# Nanobody design review: ASCH domain-containing protein

Target, an ASCH domain-containing protein: MIYKAISLKQPWANLVASGKKAIETRKWKTNYRGDLVICSSKKPDIHPAGYALCIAELYHIEPMKKNHERHACIKVYPGAYSWFLKNIRPISPIIPVKGQLGIFDLKL

Starting nanobody (numbered sequentially, not by an antibody scheme): QLQLVESGGGLVQAGGSMRLSCAASRNIEFYVVGWHRQAPGKQRELVAKINFQFTYYADSVKGRFTISRDNTKNTVYLQMNSLKVEDTAVYYCAAIDAFTLKTYWGQGTQVTVSS

Predicted starting complex, target first:
């Protein structure tokens, strides 16, 4: 199966996988909507690093607002877009992966 | 400043079980907590670690040791079953702040497995 994927640095990847972070933030946006495999970057080396952790549904993107901060787990910053995630599904067992910049194709 | 205190070590017969505890001086929810061990004349090695729902075990202990965490008690446990003489070591608790990457170590607890 080929999936769309995105890499997050820890600890933010774990916060998505645990359900504590329902909003990812980026200084860029995309027209893509649908499932994203959430991968942890290899750096920093915070367990688990370099793995596919979960699948999340990206359903909405808008400019980040102050009231997004709780679910984004970060304070608003200039140029930020909020990427709204739902339907978090764990990948068990987690799978070692090589991450890439942006949204990338991942064969699992 | 995070302080870690290990307990539960001692003497145990081969094939036996023991549970180590690592008590933290404050909440450790956002820390990667792990157990390391150092046998005499050997380098310290990672045994197990836990971060949220994600665990890791060294191959030498997989299936015999279980790491777990109770955030309400700020404590991480290492349940050690089917102990072998080669598990004899000083066991150290370590915690890495997931945001700052700063690492904190405990003072260690001796585990001795007799045949």
């Amino acid at each position: 199966m080929i999936y769309k994927a995105i890499s997050l640095k820890q600890p933010w990847a774990n916060l998505v996988a645990s359900g504590k972070k329902a909003i990812e933030t980026r200084k860029w946006k995309t027209n893509y909507r649908g499932d994203l495999v959430i991968c942890s970057s290899k750096k920093p080396d915070i367990h688990p690093a370099g793995y596919a952790l979960c699948i999340a549904e990206l359903y909405h993107i808008e400019p980040m607002k102050k009231n997004h901060e709780r679910h984004a787990c970060i304070k608003v910053y200039p140029g930020a877009y909020s990427w709204f995630l739902k339907n978090i599904r764990p990948i068990s067992p987690i799978i070692p992966v090589k991450g890439q910049l942006g949204i990338f194709d991942l064969k699992l | 400043q995070l302080q870690l205190v290990e307990s539960g070590g001692g003497l145990v017969q081969a094939g036996g079980s023991m549970r180590l505890s690592c008590a933290a001086s404050r909440n450790i929810e956002f820390y990667v907590v792990g157990w390391h061990r150092q046998a005499p004349g050997k380098q310290r090695e990672l045994v197990a670690k836990i971060n949220f729902q994600f665990t890791y075990y060294a191959d030498s202990v997989k299936g015999r040791f279980t790491i777990s965490r109770d955030n309400t008690k700020n404590t991480v446990y290492l349940q050690m079953n089917s102990l072998k003489v080669e598990d004899t070591a000083v066991y150290y608790c370590a915690a890495i702040d997931a945001f700052t990457l700063k690492t904190y170590w405990g003072q260690g607890t001796q585990v001795t497995v007799s045949s």

All structures and binding outcomes here are computed predictions, not experimental measurements.

## Trial 1: K49R+F52H+F54I

The complex bearing K49R+F52H+F54I is predicted to be far looser than with the starting design, our first baseline. In that baseline, binder K49 rests on target H47, binder F52 covers target N14, L15, S18 and K20, and binder F54 sits among target N14, A17, P48, L53 and I94. The variant has no reliable pose, possibly because CDR2 loses both broad, nonpolar rings.

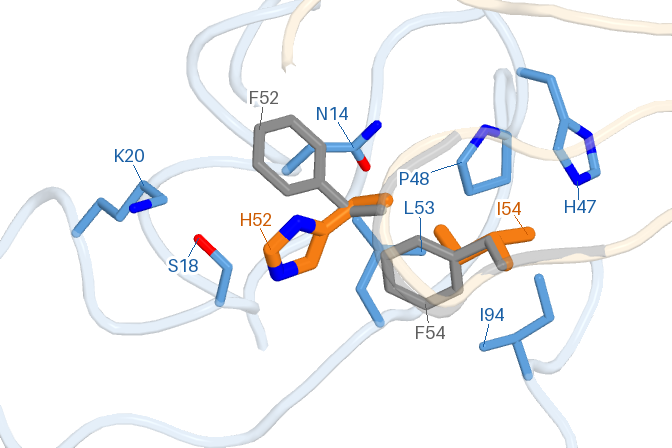
F54I and F52H overlaid on the baseline pose near target N14, S18, P48 and I94, with old side chains gray, new ones orange and target residues blue. Dashes in these pictures mark polar contacts in a single prediction; the text counts only contacts that most of the models share.

## Trial 2: F54Y+A98M

With F54Y+A98M, the binder is expected to grip the target worse. Its Y54 keeps the phenylalanine's neighbors, and M98 in CDR3 still meets target P11, so the contacts do not explain the loss. A hydroxyl in largely nonpolar surroundings or a longer chain against the proline could be costly.

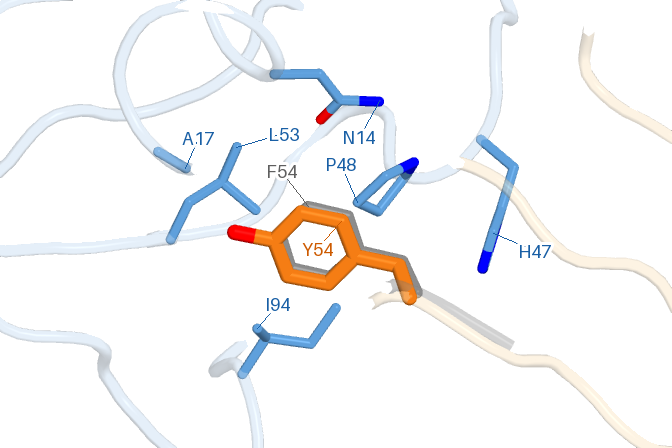
F54Y among target N14, A17, P48, L53 and I94.

## Trial 3: N51Q+Y56N+A98Y

N51Q+Y56N+A98Y strongly destabilizes the modelled complex. In the baseline, binder N51 hydrogen-bonds to the backbone of target H47, a residue that binder Y56 only grazes. Tyrosine may be too bulky where binder A98 meets target P11, but the variant's placement is too uncertain to tell.

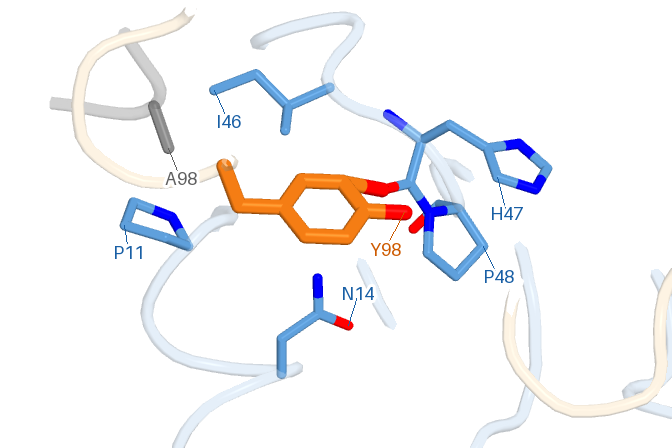
A98Y with target P11, N14 and I46.

## Trial 4: E29Y+F52Y

The complex with E29Y+F52Y is computed to be much looser than the baseline. The CDR1 mutation removes the charge that forms a salt bridge with target K20, while F52Y adds a hydroxyl to the ring lying against the target's N14, L15 and S18. No dependable pose emerges, and this trial cannot separate the two effects.

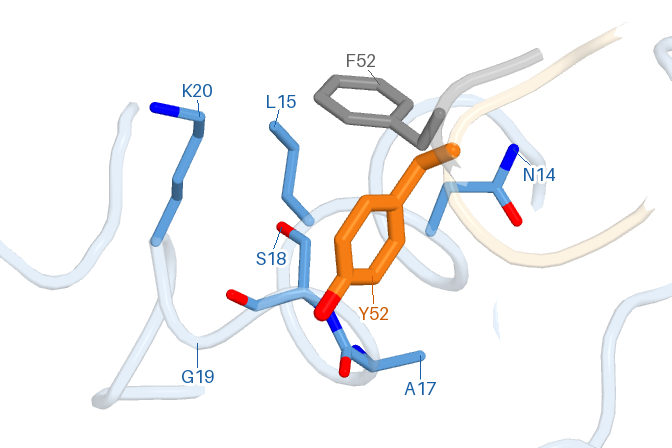
F52Y overlaid on the baseline pose beside target N14, L15, S18 and K20.

## Trial 5: V32L+K49F+F54R

With V32L+K49F+F54R, the predicted grip is far weaker. Binder V32 and K49 originally lean on target I46 and H47, respectively, and both gain bulk. F54R brings a charge toward the target's nonpolar P48, L53 and I94. Crowding or charge burial could explain why the variant finds no convincing position.

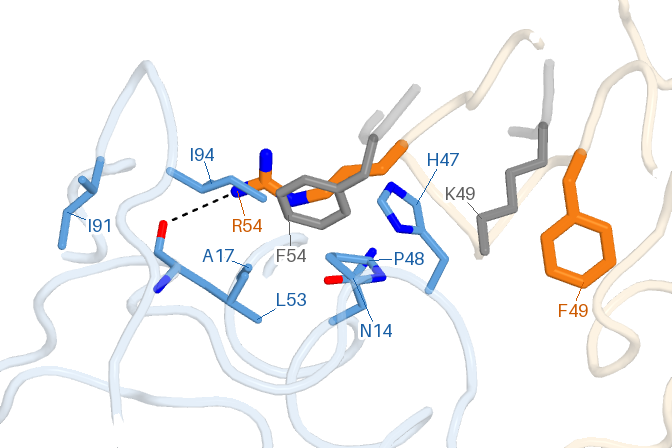
F54R and K49F with target H47, P48, L53 and I94.

## Trial 6: Q53S+F54W+L101Y

Q53S+F54W+L101Y is predicted to destabilize the complex greatly. The mutations shorten binder Q53, which hydrogen-bonds to the backbone of target A17, and enlarge both binder F54 and binder L101, a partner of target I46. The new contacts cannot be trusted, though tryptophan may overfill a site that accommodates phenylalanine.

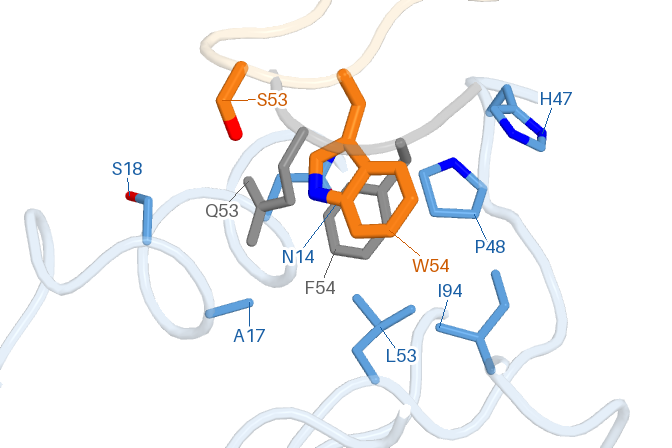
F54W and Q53S near target A17, S18, P48 and I94.

## Trial 7: Y56F+A98G+F99L

The modelled complex carrying Y56F+A98G+F99L is far looser than the baseline and has no well-defined arrangement. In the baseline's CDR3, A98 touches target P11, and F99 lies against target P11 and W12. Removing a methyl group and an aromatic ring plausibly thins this packing, although the hydroxyl lost from binder Y56 may also matter.

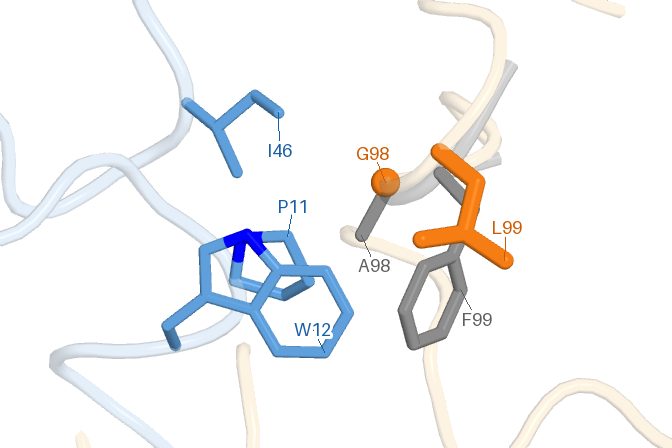
F99L and A98G beside target P11, W12 and I46.

## Trial 8: N51G+F54V

With N51G+F54V, the binder is expected to hold the target much less well. Glycine removes the side chain next to target H47 and makes CDR2 more flexible. Valine probably cannot span the target surface from N14 to I94 as phenylalanine does. No credible pose is available to check either idea.

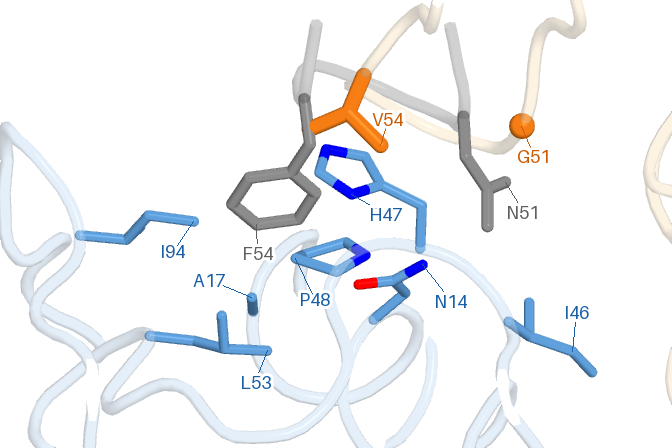
F54V and N51G with target N14, H47, P48 and I94.

## Trial 9: V32D+N51A+D97N

V32D+N51A+D97N stabilizes the predicted complex, and all three mutations enter the baseline. Binder D32 keeps valine's contact with target I46, adds packing against target H47 and hydrogen-bonds to that residue's backbone. Binder A51 gives up its predecessor's bond to the same backbone and only brushes target N14 and H47. In effect, a polar anchor moves from CDR2 to CDR1.

Binder N97 makes no persistent contact, but its neighbors I96 and A98 now reach target I46. Fuller coverage of this target loop may explain the gain, though no single mutation can be credited.

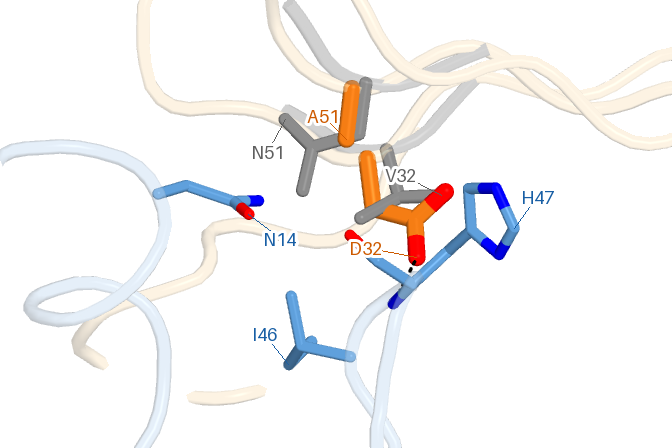
V32D and N51A beside target N14, I46 and H47.

## Trial 10: F30N+F52L+L101V

The complex bearing F30N+F52L+L101V is predicted to be far looser than the new baseline. Binder F30 and F52 both cover target L15, while binder L101 now reaches target P44 and I46. All three side chains shrink and one turns polar, so reduced hydrophobic coverage may be why no reliable pose results.

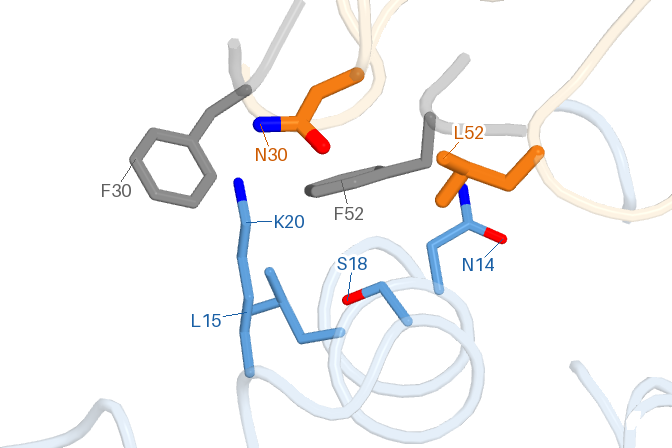
F52L and F30N with target N14, L15, S18 and K20.

## Trial 11: F52W+F54M

With F52W+F54M, the computed grip is much worse, and the binder's placement becomes uncertain. A larger ring replaces the one against target L15 and S18, and a flexible chain replaces the one against target P48, L53 and I94. Both remain hydrophobic, which suggests that shape matters at one or both sites.

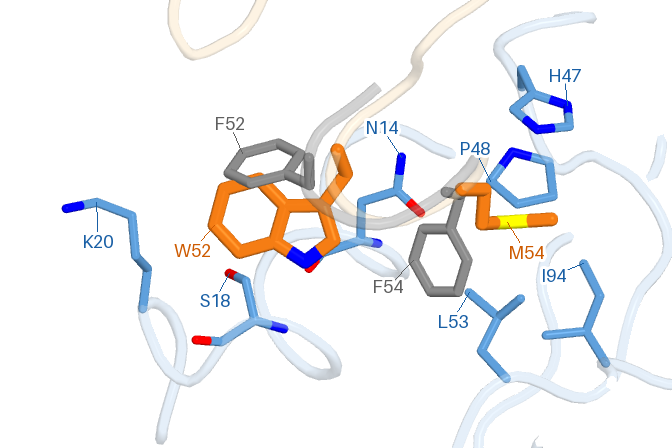
F52W and F54M overlaid on the baseline pose near target N14, S18, P48 and I94.

## Trial 12: F30E+Q53V+F99I

F30E+Q53V+F99I is expected to destabilize the complex severely. The binder trades a ring for a charge beside target L15, loses the polar side chain near target A17, and gives up its aromatic contact with target P11 and W12. Any of these could hurt, and no trustworthy pose distinguishes them.

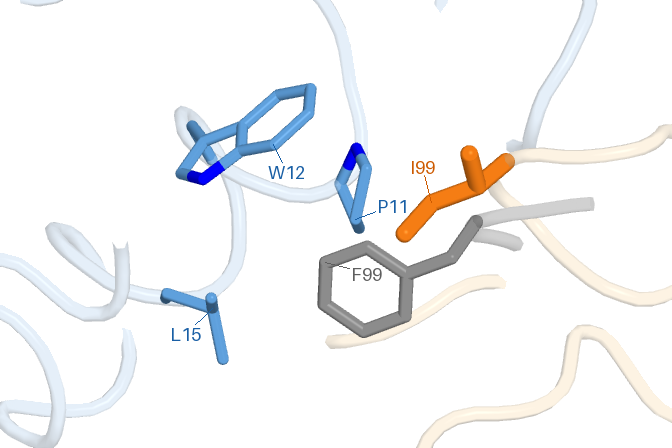
F99I overlaid on the baseline pose beside target P11, W12 and L15.

## Trial 13: D32V+Q53Y

The complex with D32V+Q53Y is modelled as far looser than the baseline. Binder Y53 retains the hydrogen bond to the backbone of target A17 and adds packing against target A17 and P90. Binder V32, however, loses the bond to target H47 and only skims that residue and I46.

The backbone bond to target H47 also shifts from binder T55 to F54, and binder I96 and A98 leave target I46. Weaker anchoring of this loop seems to outweigh the added packing, although the tyrosine could itself contribute to the shift.

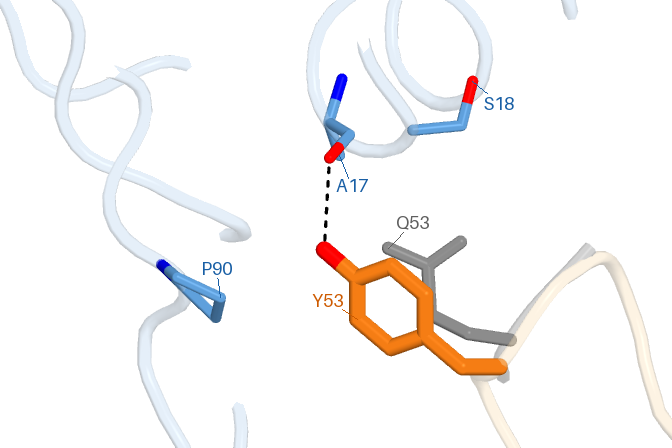
Q53Y with target A17, S18 and P90.

## Trial 14: Q53A+A98H

With Q53A+A98H, the binder is predicted to grip far worse. Alanine has no side-chain donor for the backbone of target A17, and histidine puts a polar ring where a small residue fits against target P11 and I46. With the pose unresolved, both remain possible causes.

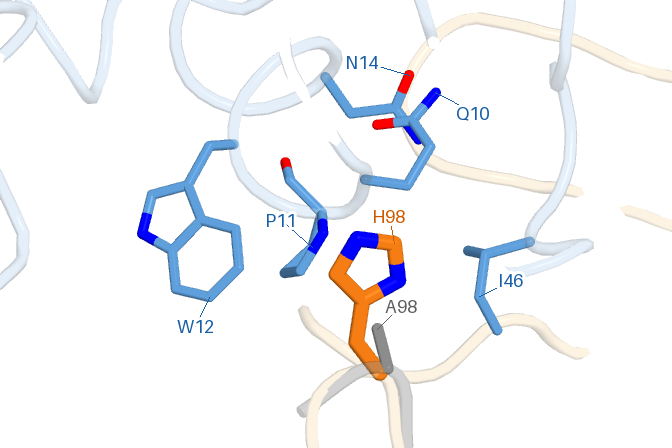
A98H overlaid on the baseline pose near target Q10, P11, W12 and I46.

## Trial 15: F30L+D32Y+F52Y

F30L+D32Y+F52Y sharply destabilizes the computed complex, leaving no dependable pose. A bulky ring replaces the carboxylate next to target H47, and both phenylalanines covering target L15 change. F52Y also appears in trial 4, which casts suspicion on its hydroxyl without isolating it.

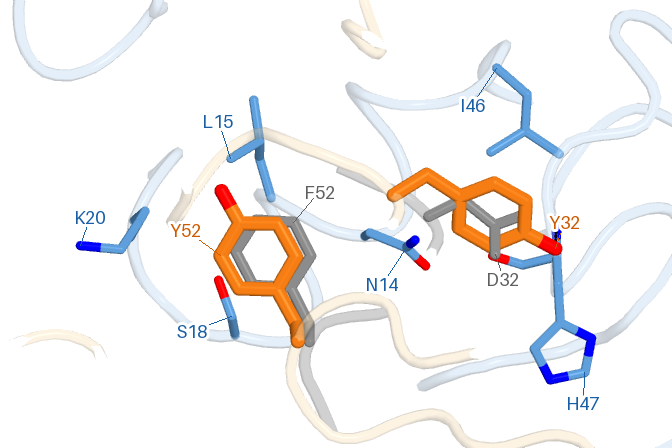
F52Y and D32Y with target L15, S18, I46 and H47.

## Trial 16: D32E+A51F+T100E

The complex bearing D32E+A51F+T100E is predicted to be tighter, and this variant becomes the baseline. Binder E32 preserves the hydrogen bond to the backbone of target H47 but gives up the aspartate's packing. Where alanine made only glancing contact, binder F51 lies against target P11, N14 and I46.

Binder A98 loses contact with target I46, and binder position 100 has no lasting contact before or after. The new ring plausibly fills unused space while the acid maintains the anchor, but their contributions are not separated.

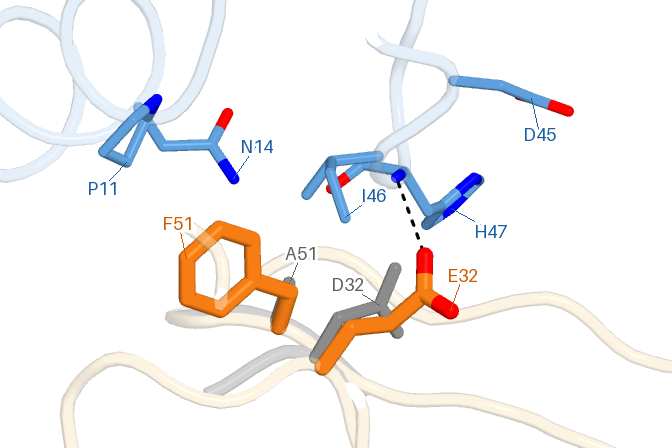
D32E and A51F among target P11, N14, I46 and H47.

## Trial 17: E29Y+E100T

With E29Y+E100T, the binder is expected to grip better, and both mutations are kept. Binder Y29 gives up the salt bridge and only lightly touches target L15 and K20. Binder F30 gains contact with target P11, binder F52 leaves target K20, and the restored T100 makes no steady contact.

These contacts do not clearly explain the gain, which may reflect slight repositioning or the removal of two negative charges. Tolerance of E29Y here points toward F52Y as the liability in trial 4, although the backgrounds differ.

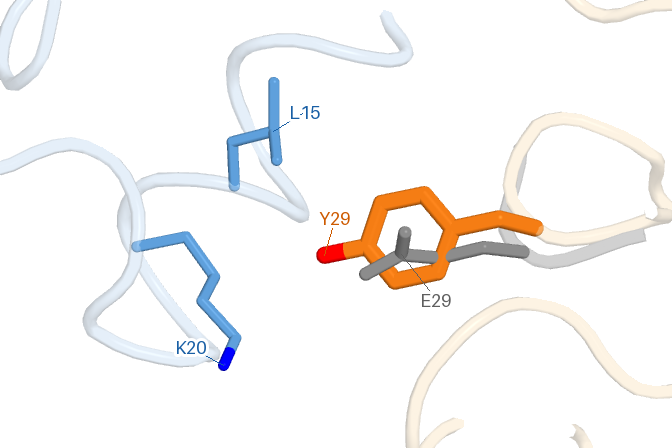
E29Y beside target L15 and K20.

## The resulting design: E29Y+V32E+N51F+D97N

The best design overall comes from trial 17: QLQLVESGGGLVQAGGSMRLSCAASRNIYFYEVGWHRQAPGKQRELVAKIFFQFTYYADSVKGRFTISRDNTKNTVYLQMNSLKVEDTAVYYCAAINAFTLKTYWGQGTQVTVSS

It is predicted to bind far better than the starting nanobody, and its interface is modelled with confidence.

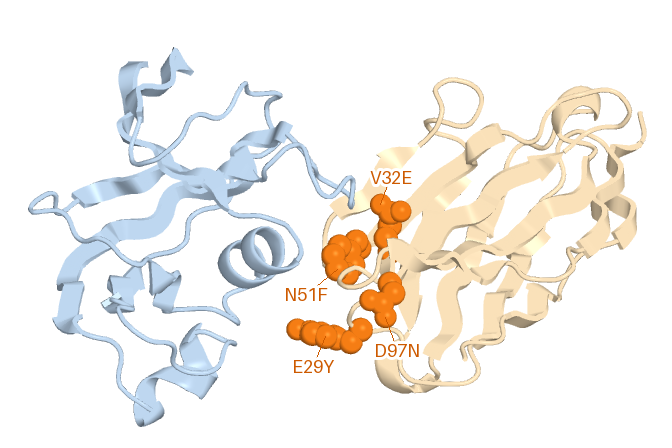
The whole final complex, with the target pale blue, the binder pale orange and the side chains of E29Y+V32E+N51F+D97N as orange spheres.

## What this target wants from a binder

The predictions favor phenylalanines over the target's helical surface and the nonpolar patch beside it. Binder F30 covers target P11 and L15, binder F52 covers target N14, L15 and S18, and binder F99 covers target P11 and W12. Binder F54 extends from target N14 and A17 to P48, L53 and I94, while binder F51 bridges target P11 and I46.

At the target's I46–H47 loop, they favor aspartate or glutamate at binder position 32, hydrogen-bonded to the H47 backbone, alongside a backbone bond from binder T55. The binder's K49 and Y56 rest against that histidine, and its I96, A98 and L101 surround the isoleucine. Binder Q53 adds a hydrogen bond to the backbone of target A17. The salt bridge to target K20 appears dispensable.

The predictions argue against replacing binder F30, F52, F54 or F99, even with similar residues, against changing the small A98, and against a nonpolar or aromatic residue at binder position 32. Every trial combines mutations, so these preferences are inferred from recurring patterns rather than established one position at a time.